# A helical minibinder against a bacterial integron gene cassette protein

The binder covers a largely hydrophobic surface on a bacterial integron gene cassette protein. Strands supply a floor of alanine, valine and other nonpolar side chains, while the surrounding loops and helices offer aromatic rings, exposed backbone and a few positive charges.

Target sequence: MSEVILAASSCRTSITETIQSASSGATIGANGWGCEVSAGSGTKYVNSIVTNASNPGVTLGGMVTATAQNIAEGANGTVSLAPCDAAATTFSACLQPALGTTVNSWVCGPGKTGTAVLAKFLPGSCRAV

Starting binder: SDIAEKLLEILAEFLEEESEDDEESRGFAEALYEHVKDAFENGDKEDVKSLAAIIGIVYGPAESESRDEVLKLFAEAYKEMS

Predicted starting complex, target first:
């Protein structure tokens, strides 16, 4: 069995499956979602992928922040992605779904931590603030 | 491989579709495309994995059959790399 299945091991997929299968009382700490990349283990294009702790019903719970590097001059930096219990267009409107429930949507945008990628380089679907 | 060539074709279409019609957005997408192409040509599995992660994060919110196909083909092509 391959250690990594790209589509199944993406942070979006890993966090979705974990939120939908976990018991309501489960504790999931920062970097506890299984898709993270330590800064010391980064590749040419990804310095790190870090995740926030589970925090059901609160903003930024389960948020993923990737630090991209060597993509293009002026276009490197962080991008954040967070799971939402309802459709949201901003990170502040995006509340982490309760454990054991469906992930309704995701918000994506310039990173909420680190030095963010400038929004003009990102697709329109990844420009939430 | 044939799967990697199919991925590159579909990826190019997907990234063009999802990019804004301006130099910065298109340039970012084009850079990612070329990096994926280079990683497959050099047989660099870790670069393929990390570029798939970036693409899945940045373009993953897109609601399209192309996105699902791209991610599936990344996984299949990655498995074929020796």

At the outset, binder helix 2 lies against target Ile71 and Phe121, and helix 3 runs across target Tyr45, Val46, Val79 and Pro123. Every structure and outcome here is a computed view of the interface, and none has been measured at the bench. Each variant is made from, and compared with, the best binder so far, called the incumbent.

## Helix 3 and the loop before helix 2

The first variant is D22A+L51Y+V58W. Binder Asp22 grazes target Lys120 and Arg127, Leu51 rests on target Tyr45, and Val58 sits among target Val79, Leu122 and Pro123. The combination is predicted to be severely damaging, and no reliable pose emerges. Crowding by the two aromatic rings is plausible, though no single edit can be blamed.

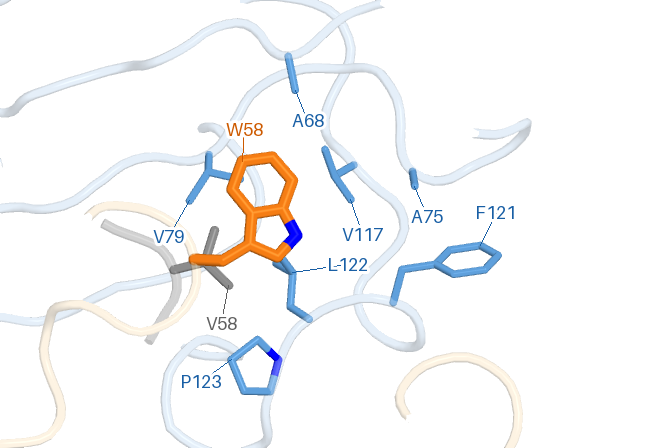
V58W near target Val79, Phe121, Leu122 and Pro123, with the old side chain gray, the new one orange and target residues blue. These views use one predicted model apiece and draw its polar contacts as dashes; a bond that most other predictions lack is treated as absent in the text.

S50G removes a side chain that hydrogen-bonds to target Thr43 and touches target Val46. This variant is predicted to bind better and becomes the incumbent. Gly50 hardly meets either residue, but binder Lys49, Ala53 and Ile54 gain contacts with target Ile5, Ala8 and Ala68, respectively. Losing the serine probably lets helix 3 settle closer, which outweighs the hydrogen bond.

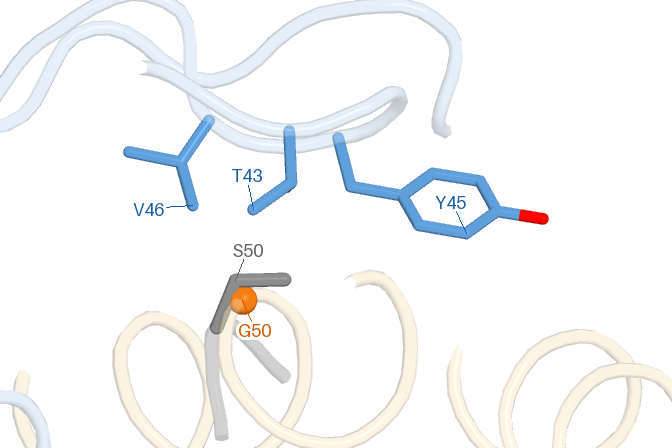
S50G beside target Thr43, Tyr45 and Val46.

D22S replaces the loop aspartate that skims target Lys120 and Arg127. Predicted binding is essentially unchanged, so the incumbent stays. Ser22 hydrogen-bonds to the backbone of target Lys120, and binder Asp21 forms a salt bridge with target Arg127. These gains may be offset by losing binder Glu20's bond to target Gly124 and binder Ala53's contact with target Ala8.

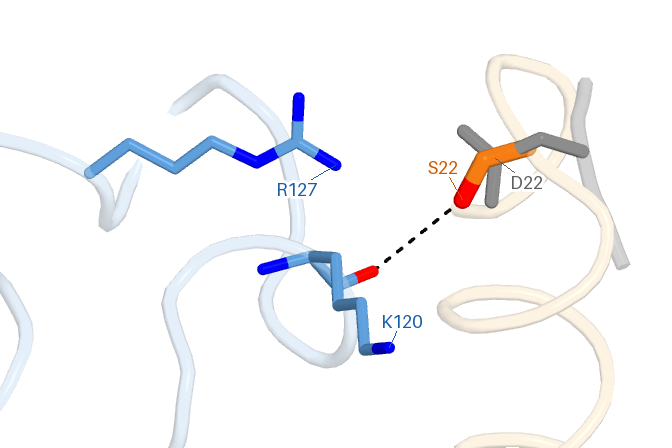
D22S with target Lys120 and Arg127.

D2M+D22S pairs that loop edit with one at helix 1's Asp2, which has no lasting target contact. The pair is predicted to be advantageous, and both edits are carried forward. The loop trades bonds as before, although Ala53 now keeps its contact. D2M is the only difference from the previous variant, yet Met2 does not engage the target, so its contacts cannot explain the gain.

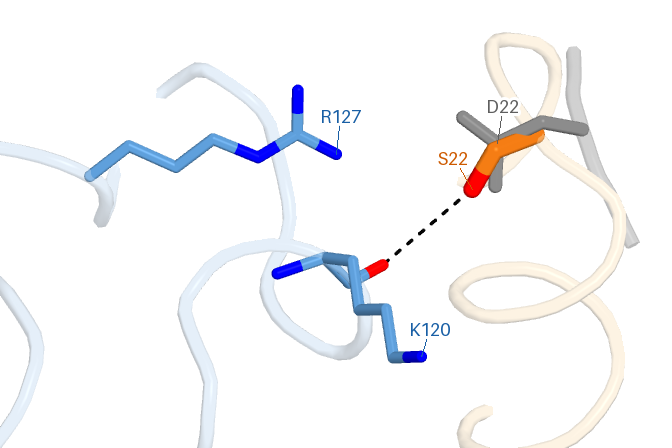
The D22S edit of D2M+D22S, next to target Lys120 and Arg127.

## The hydrophobic floor and its rim

L51R+L71V+Y78F alters the leucine on target Tyr45 and two helix 4 residues with no persistent target contact. Predicted binding is far worse, and the binder cannot be placed with confidence. Putting a charge into a nonpolar contact could be responsible, as could disturbing the binder's own packing through helix 4.

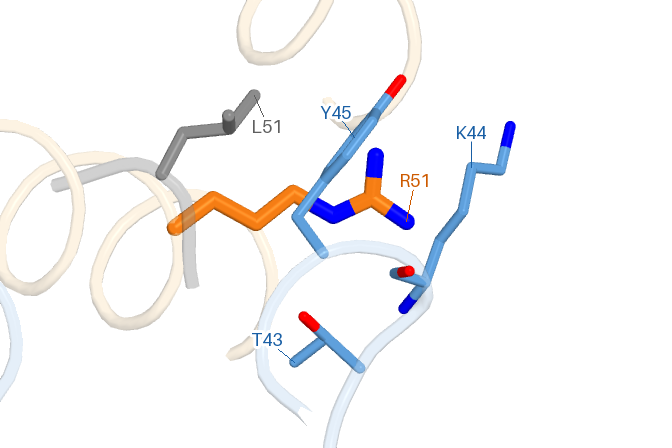
L51R laid onto the earlier design's pose, near target Thr43, Lys44 and Tyr45.

Y59I exchanges the ring that lies against target Pro123 for a branched side chain. The edit is predicted to be damaging. Ile59 makes no stable target contact, and binder Ser22 loses its hydrogen bond, although binder Glu18 gains bonds to target Gly124 and Ser125. Aromatic rings stack well on proline, and isoleucine probably lacks the reach and flat face to substitute.

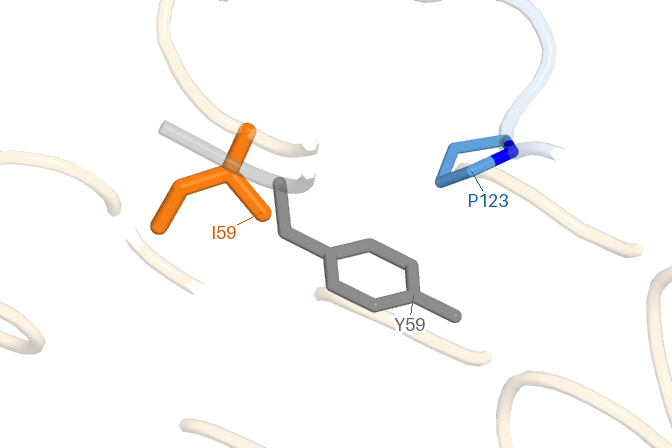
Y59I beside target Pro123.

V58A+R67F trims the valine on target Val79, Leu122 and Pro123 and removes a positive charge near target Arg12. It is predicted to be tolerated, without displacing the incumbent. Ala58 only brushes its neighbours, Phe67 lies against target Arg12, and binder Phe28 and Ile57 pick up nonpolar contacts. Relief of charge repulsion may balance the lost valine packing, or both edits may matter little.

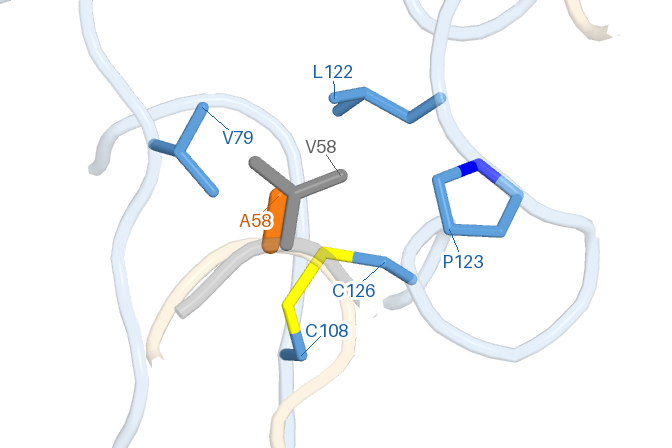
V58A among target Val79, Cys108, Leu122, Pro123 and Cys126.

S25M+V58F+P61V changes the same valine, along with Ser25, whose backbone bonds to that of target Lys120, and Pro61, which rests on target Cys108. The variant is predicted to bind far worse. All the new side chains nevertheless find partners: Met25 on target Leu122 and Pro123, Phe58 on target Ala68, Val79, Val117 and Leu122, and Val61 on target Trp106 and Cys108. However, binder Ala31 leaves target Ile71 and binder Ile54 leaves target Tyr45, suggesting that the added bulk shifts the helices out of their seat.

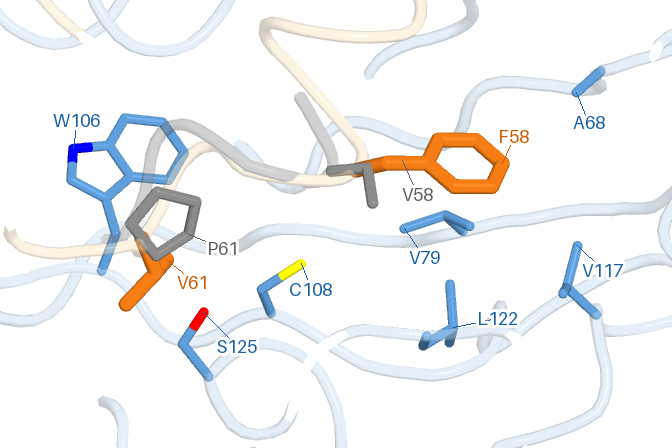
V58F and P61V with target Ala68, Val79, Trp106, Cys108, Val117 and Leu122.

In D47S+I54T, the original Asp47 touches target Lys44 and Tyr45 and bonds to the lysine's backbone, while Ile54 covers target Tyr45, Val46 and Ala68. Predicted binding worsens. Ser47 keeps only the tyrosine contact, and Thr54 scarcely reaches the surface. A smaller, polar residue probably suits this greasy patch poorly, though the loss at 47 may contribute too.

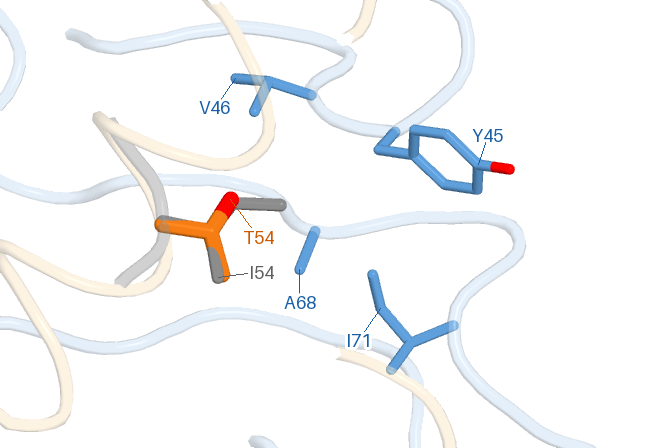
I54T near target Tyr45, Val46, Ala68 and Ile71.

L7A+A12G+G50S shrinks two helix 1 residues that lack steady target contacts and restores serine where Gly50 skims target Thr43 and Val46. This is predicted to be damaging. Ser50 regains its hydrogen bond to target Thr43. The result agrees with the earlier preference for glycine, but the other edits could also destabilize helix 1.

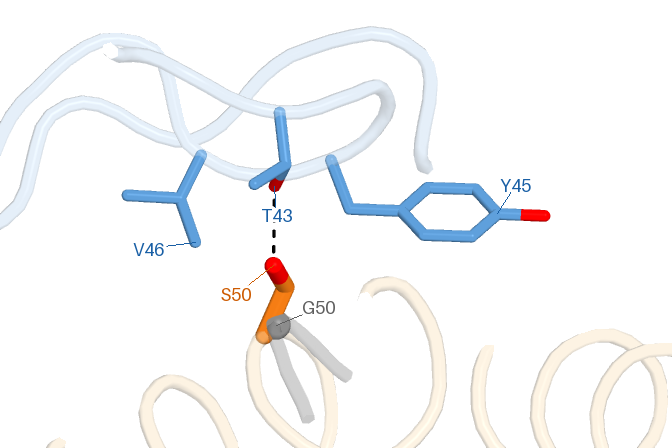
G50S against target Thr43, Tyr45 and Val46.

E24V+G50Y+P61F edits that glycine again, together with Glu24 on target Lys120 and Phe121 and Pro61 on target Cys108. The predicted damage is large, leaving no dependable pose. If even serine holds helix 3 away at position 50, tyrosine should be much harder to fit, although it is not tested alone.

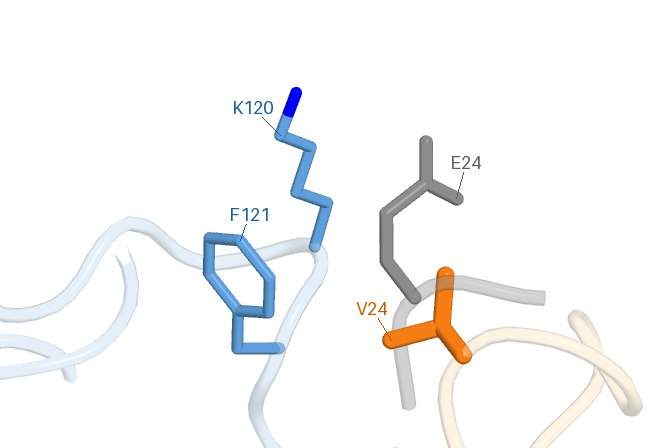
E24V superimposed on the earlier design's pose, with target Lys120 and Phe121.

E24G+S25D+D47M changes Glu24 and Ser25, both in contact with target Lys120, and Asp47, against target Lys44 and Tyr45. Binding is predicted to be far worse. Asp25 keeps the backbone bond and forms a salt bridge with target Arg127, but binder Asp21 loses its own bridge to that arginine. Gly24 makes little contact, and Met47 packs without the aspartate's hydrogen bond. The new bridge thus looks like a mere exchange, while glycine may also loosen helix 2.

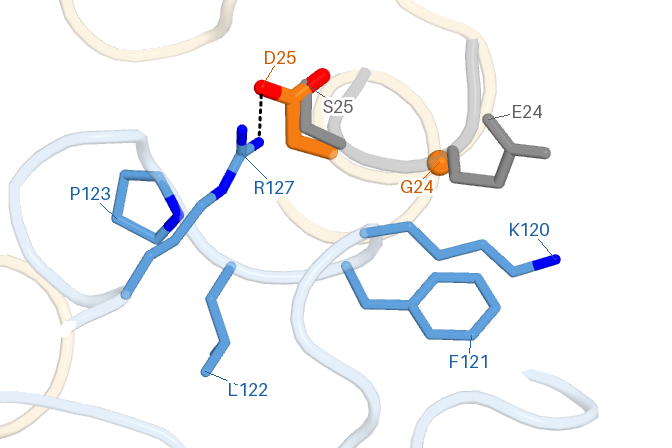
S25D and E24G near target Lys120, Phe121 and Arg127.

## The end of helix 3 and the following loop

K45A+I57V+P61A shortens Lys45, which has no regular target partner, and changes Ile57 on target Val79 and Pro61 on target Cys108. The set is predicted to be advantageous and becomes the incumbent. Val57 touches target Ala66 as well as Val79, Ala61 meets target Trp106, and the backbone of binder Gly60 hydrogen-bonds to target Arg12. Some contact with target Lys44 and Tyr45 is lost. Smaller side chains and a freer loop may seat this end more snugly, but the credit belongs to the edits as a group.

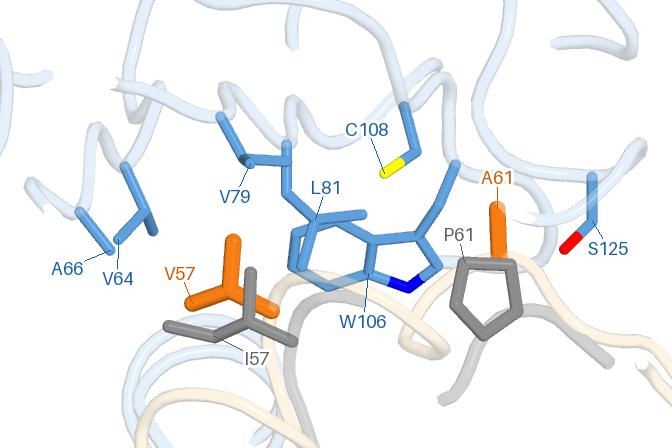
I57V and P61A with target Ala66, Val79, Trp106 and Cys108.

G50K+G60E puts charges at Gly50, now just brushing target Val46, and Gly60, bonded to target Arg12. The variant is predicted to bind far worse and has no trustworthy pose. Glutamate might seem a natural partner for the arginine, but one or both sites probably lack room for a long side chain.

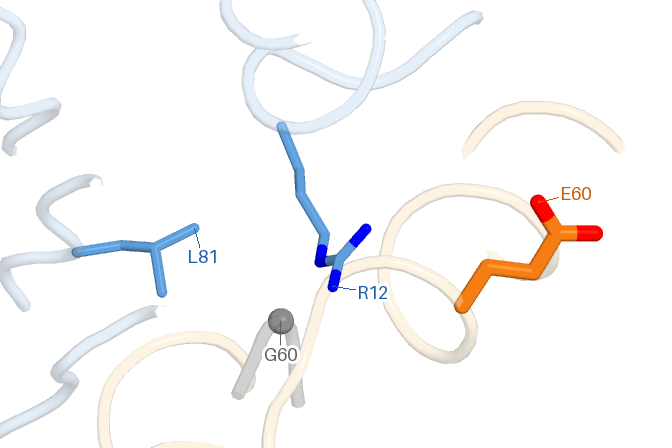
G60E placed on the earlier design's pose, near target Arg12 and Leu81.

V57H+G60R replaces the valine on target Ala66 and Val79 and the same loop glycine. A large loss is predicted, again without a credible pose. Histidine would bring a polar ring onto the nonpolar floor, and arginine would add bulk and like charge beside target Arg12. Either might suffice.

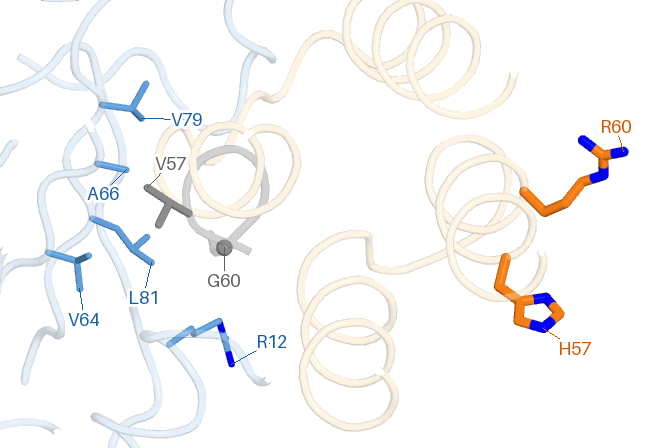
V57H and G60R overlaid on the earlier design's pose, with target Arg12, Ala66, Val79 and Leu81.

## The flanks along helices 2 and 4

E24N+A75Q changes Glu24, on target Lys120 and Phe121, and Ala75, which lightly touches target Ala8 and Ser9. The pair is predicted to be tolerated, and the incumbent stands. Asn24 keeps the same partners, suggesting that the charge is dispensable. Gln75 hydrogen-bonds to target Ser9, a gain perhaps cancelled as binder Lys49 loses its contact with target Ala8.

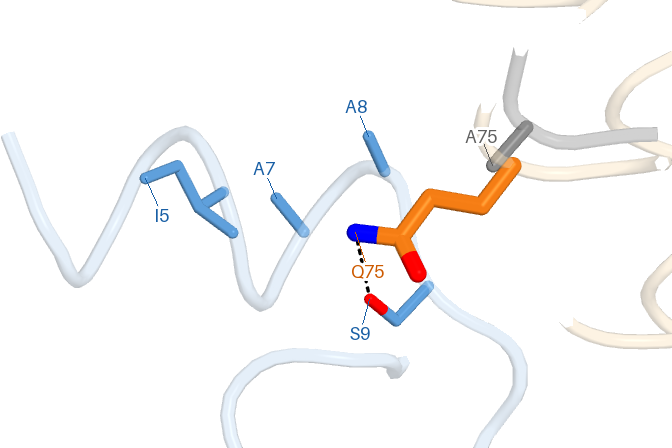
A75Q beside target Ile5, Ala7, Ala8 and Ser9.

H35K replaces a histidine that lies against target Tyr45 and Ile71 and hydrogen-bonds to that tyrosine and to the backbone of target Asn70 and Ile71. Predicted binding stays about level, and the edit is not kept. Lys35 preserves the packing without the bonds, while binder Asp47 gains a salt bridge to target Lys44. Either packing matters most here or the new bridge compensates.

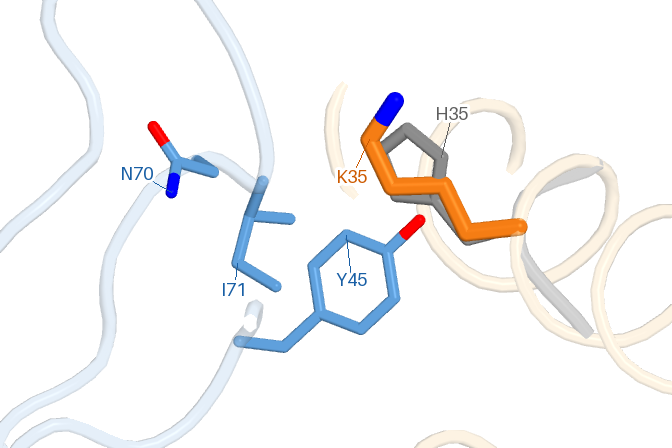
H35K with target Tyr45, Asn70 and Ile71.

V58A+A62I+R67F alters Val58 on target Val79 and Pro123, Ala62 at the edge of target Ser125, and Arg67 against target Arg12. The prediction shows no real change, so these edits are left behind. Ala58 makes only light contact, Ile62 touches target Ser125 and bonds through its backbone to target Arg12, and Phe67 lies along that arginine. As before, gains nearby may balance looser packing at 58.

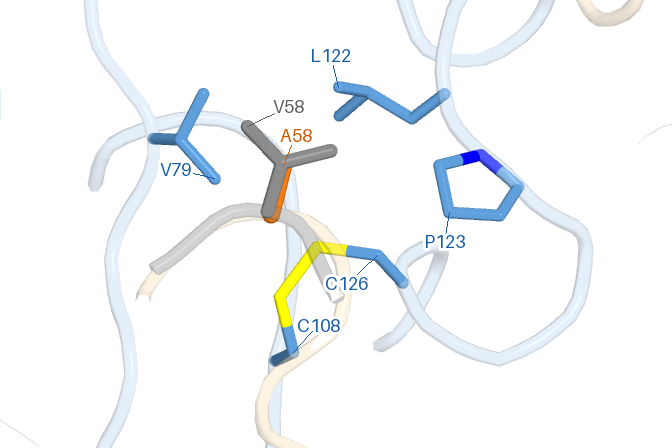
V58A surrounded by target Val79, Cys108, Leu122, Pro123 and Cys126.

## The whole interface

The best design carries D2M+D22S+K45A+S50G+I57V+P61A. It is predicted to bind far better than the starting binder, and its interface is modelled with confidence.

Final binder: SMIAEKLLEILAEFLEEESEDSEESRGFAEALYEHVKDAFENGDAEDVKGLAAIIGVVYGAAESESRDEVLKLFAEAYKEMS

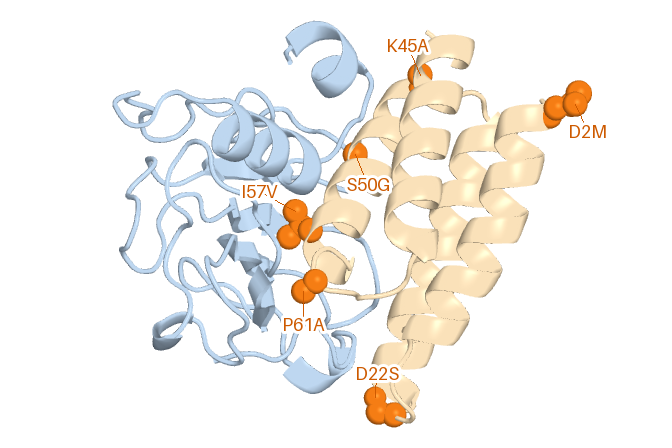
The final complex, with the target pale blue, the binder pale orange and side chains that differ from the start as orange spheres.

The predictions favor a helix 3 that lies close to the target and presents moderately sized nonpolar side chains: Leu51 on target Tyr45, Ile54 on target Val46 and Ala68, and Val57 and Val58 around target Val79. Single edits give the clearest support to glycine at binder position 50 and to tyrosine at 59, against target Pro123. Grouped edits suggest keeping the next loop small, with Gly60 at target Arg12 and Ala61 at target Trp106.

On the flank, binder Phe28, Ala31 and Leu32 cover target Ile71, although they are never varied, and binder Ser22 and Ser25 bond to the backbone of target Lys120. There is some latitude for Asn24, Lys35 and Gln75 in the binder, and for Ala58 together with Phe67.

The predictions disfavor variants with bulky or charged residues at binder positions 50, 51 or 60, aromatic rings at 58, or polar residues at 54 or 57, though these warnings all come from combined edits. Overall, they favor a close fit across the surface over any one added hydrogen bond or larger side chain.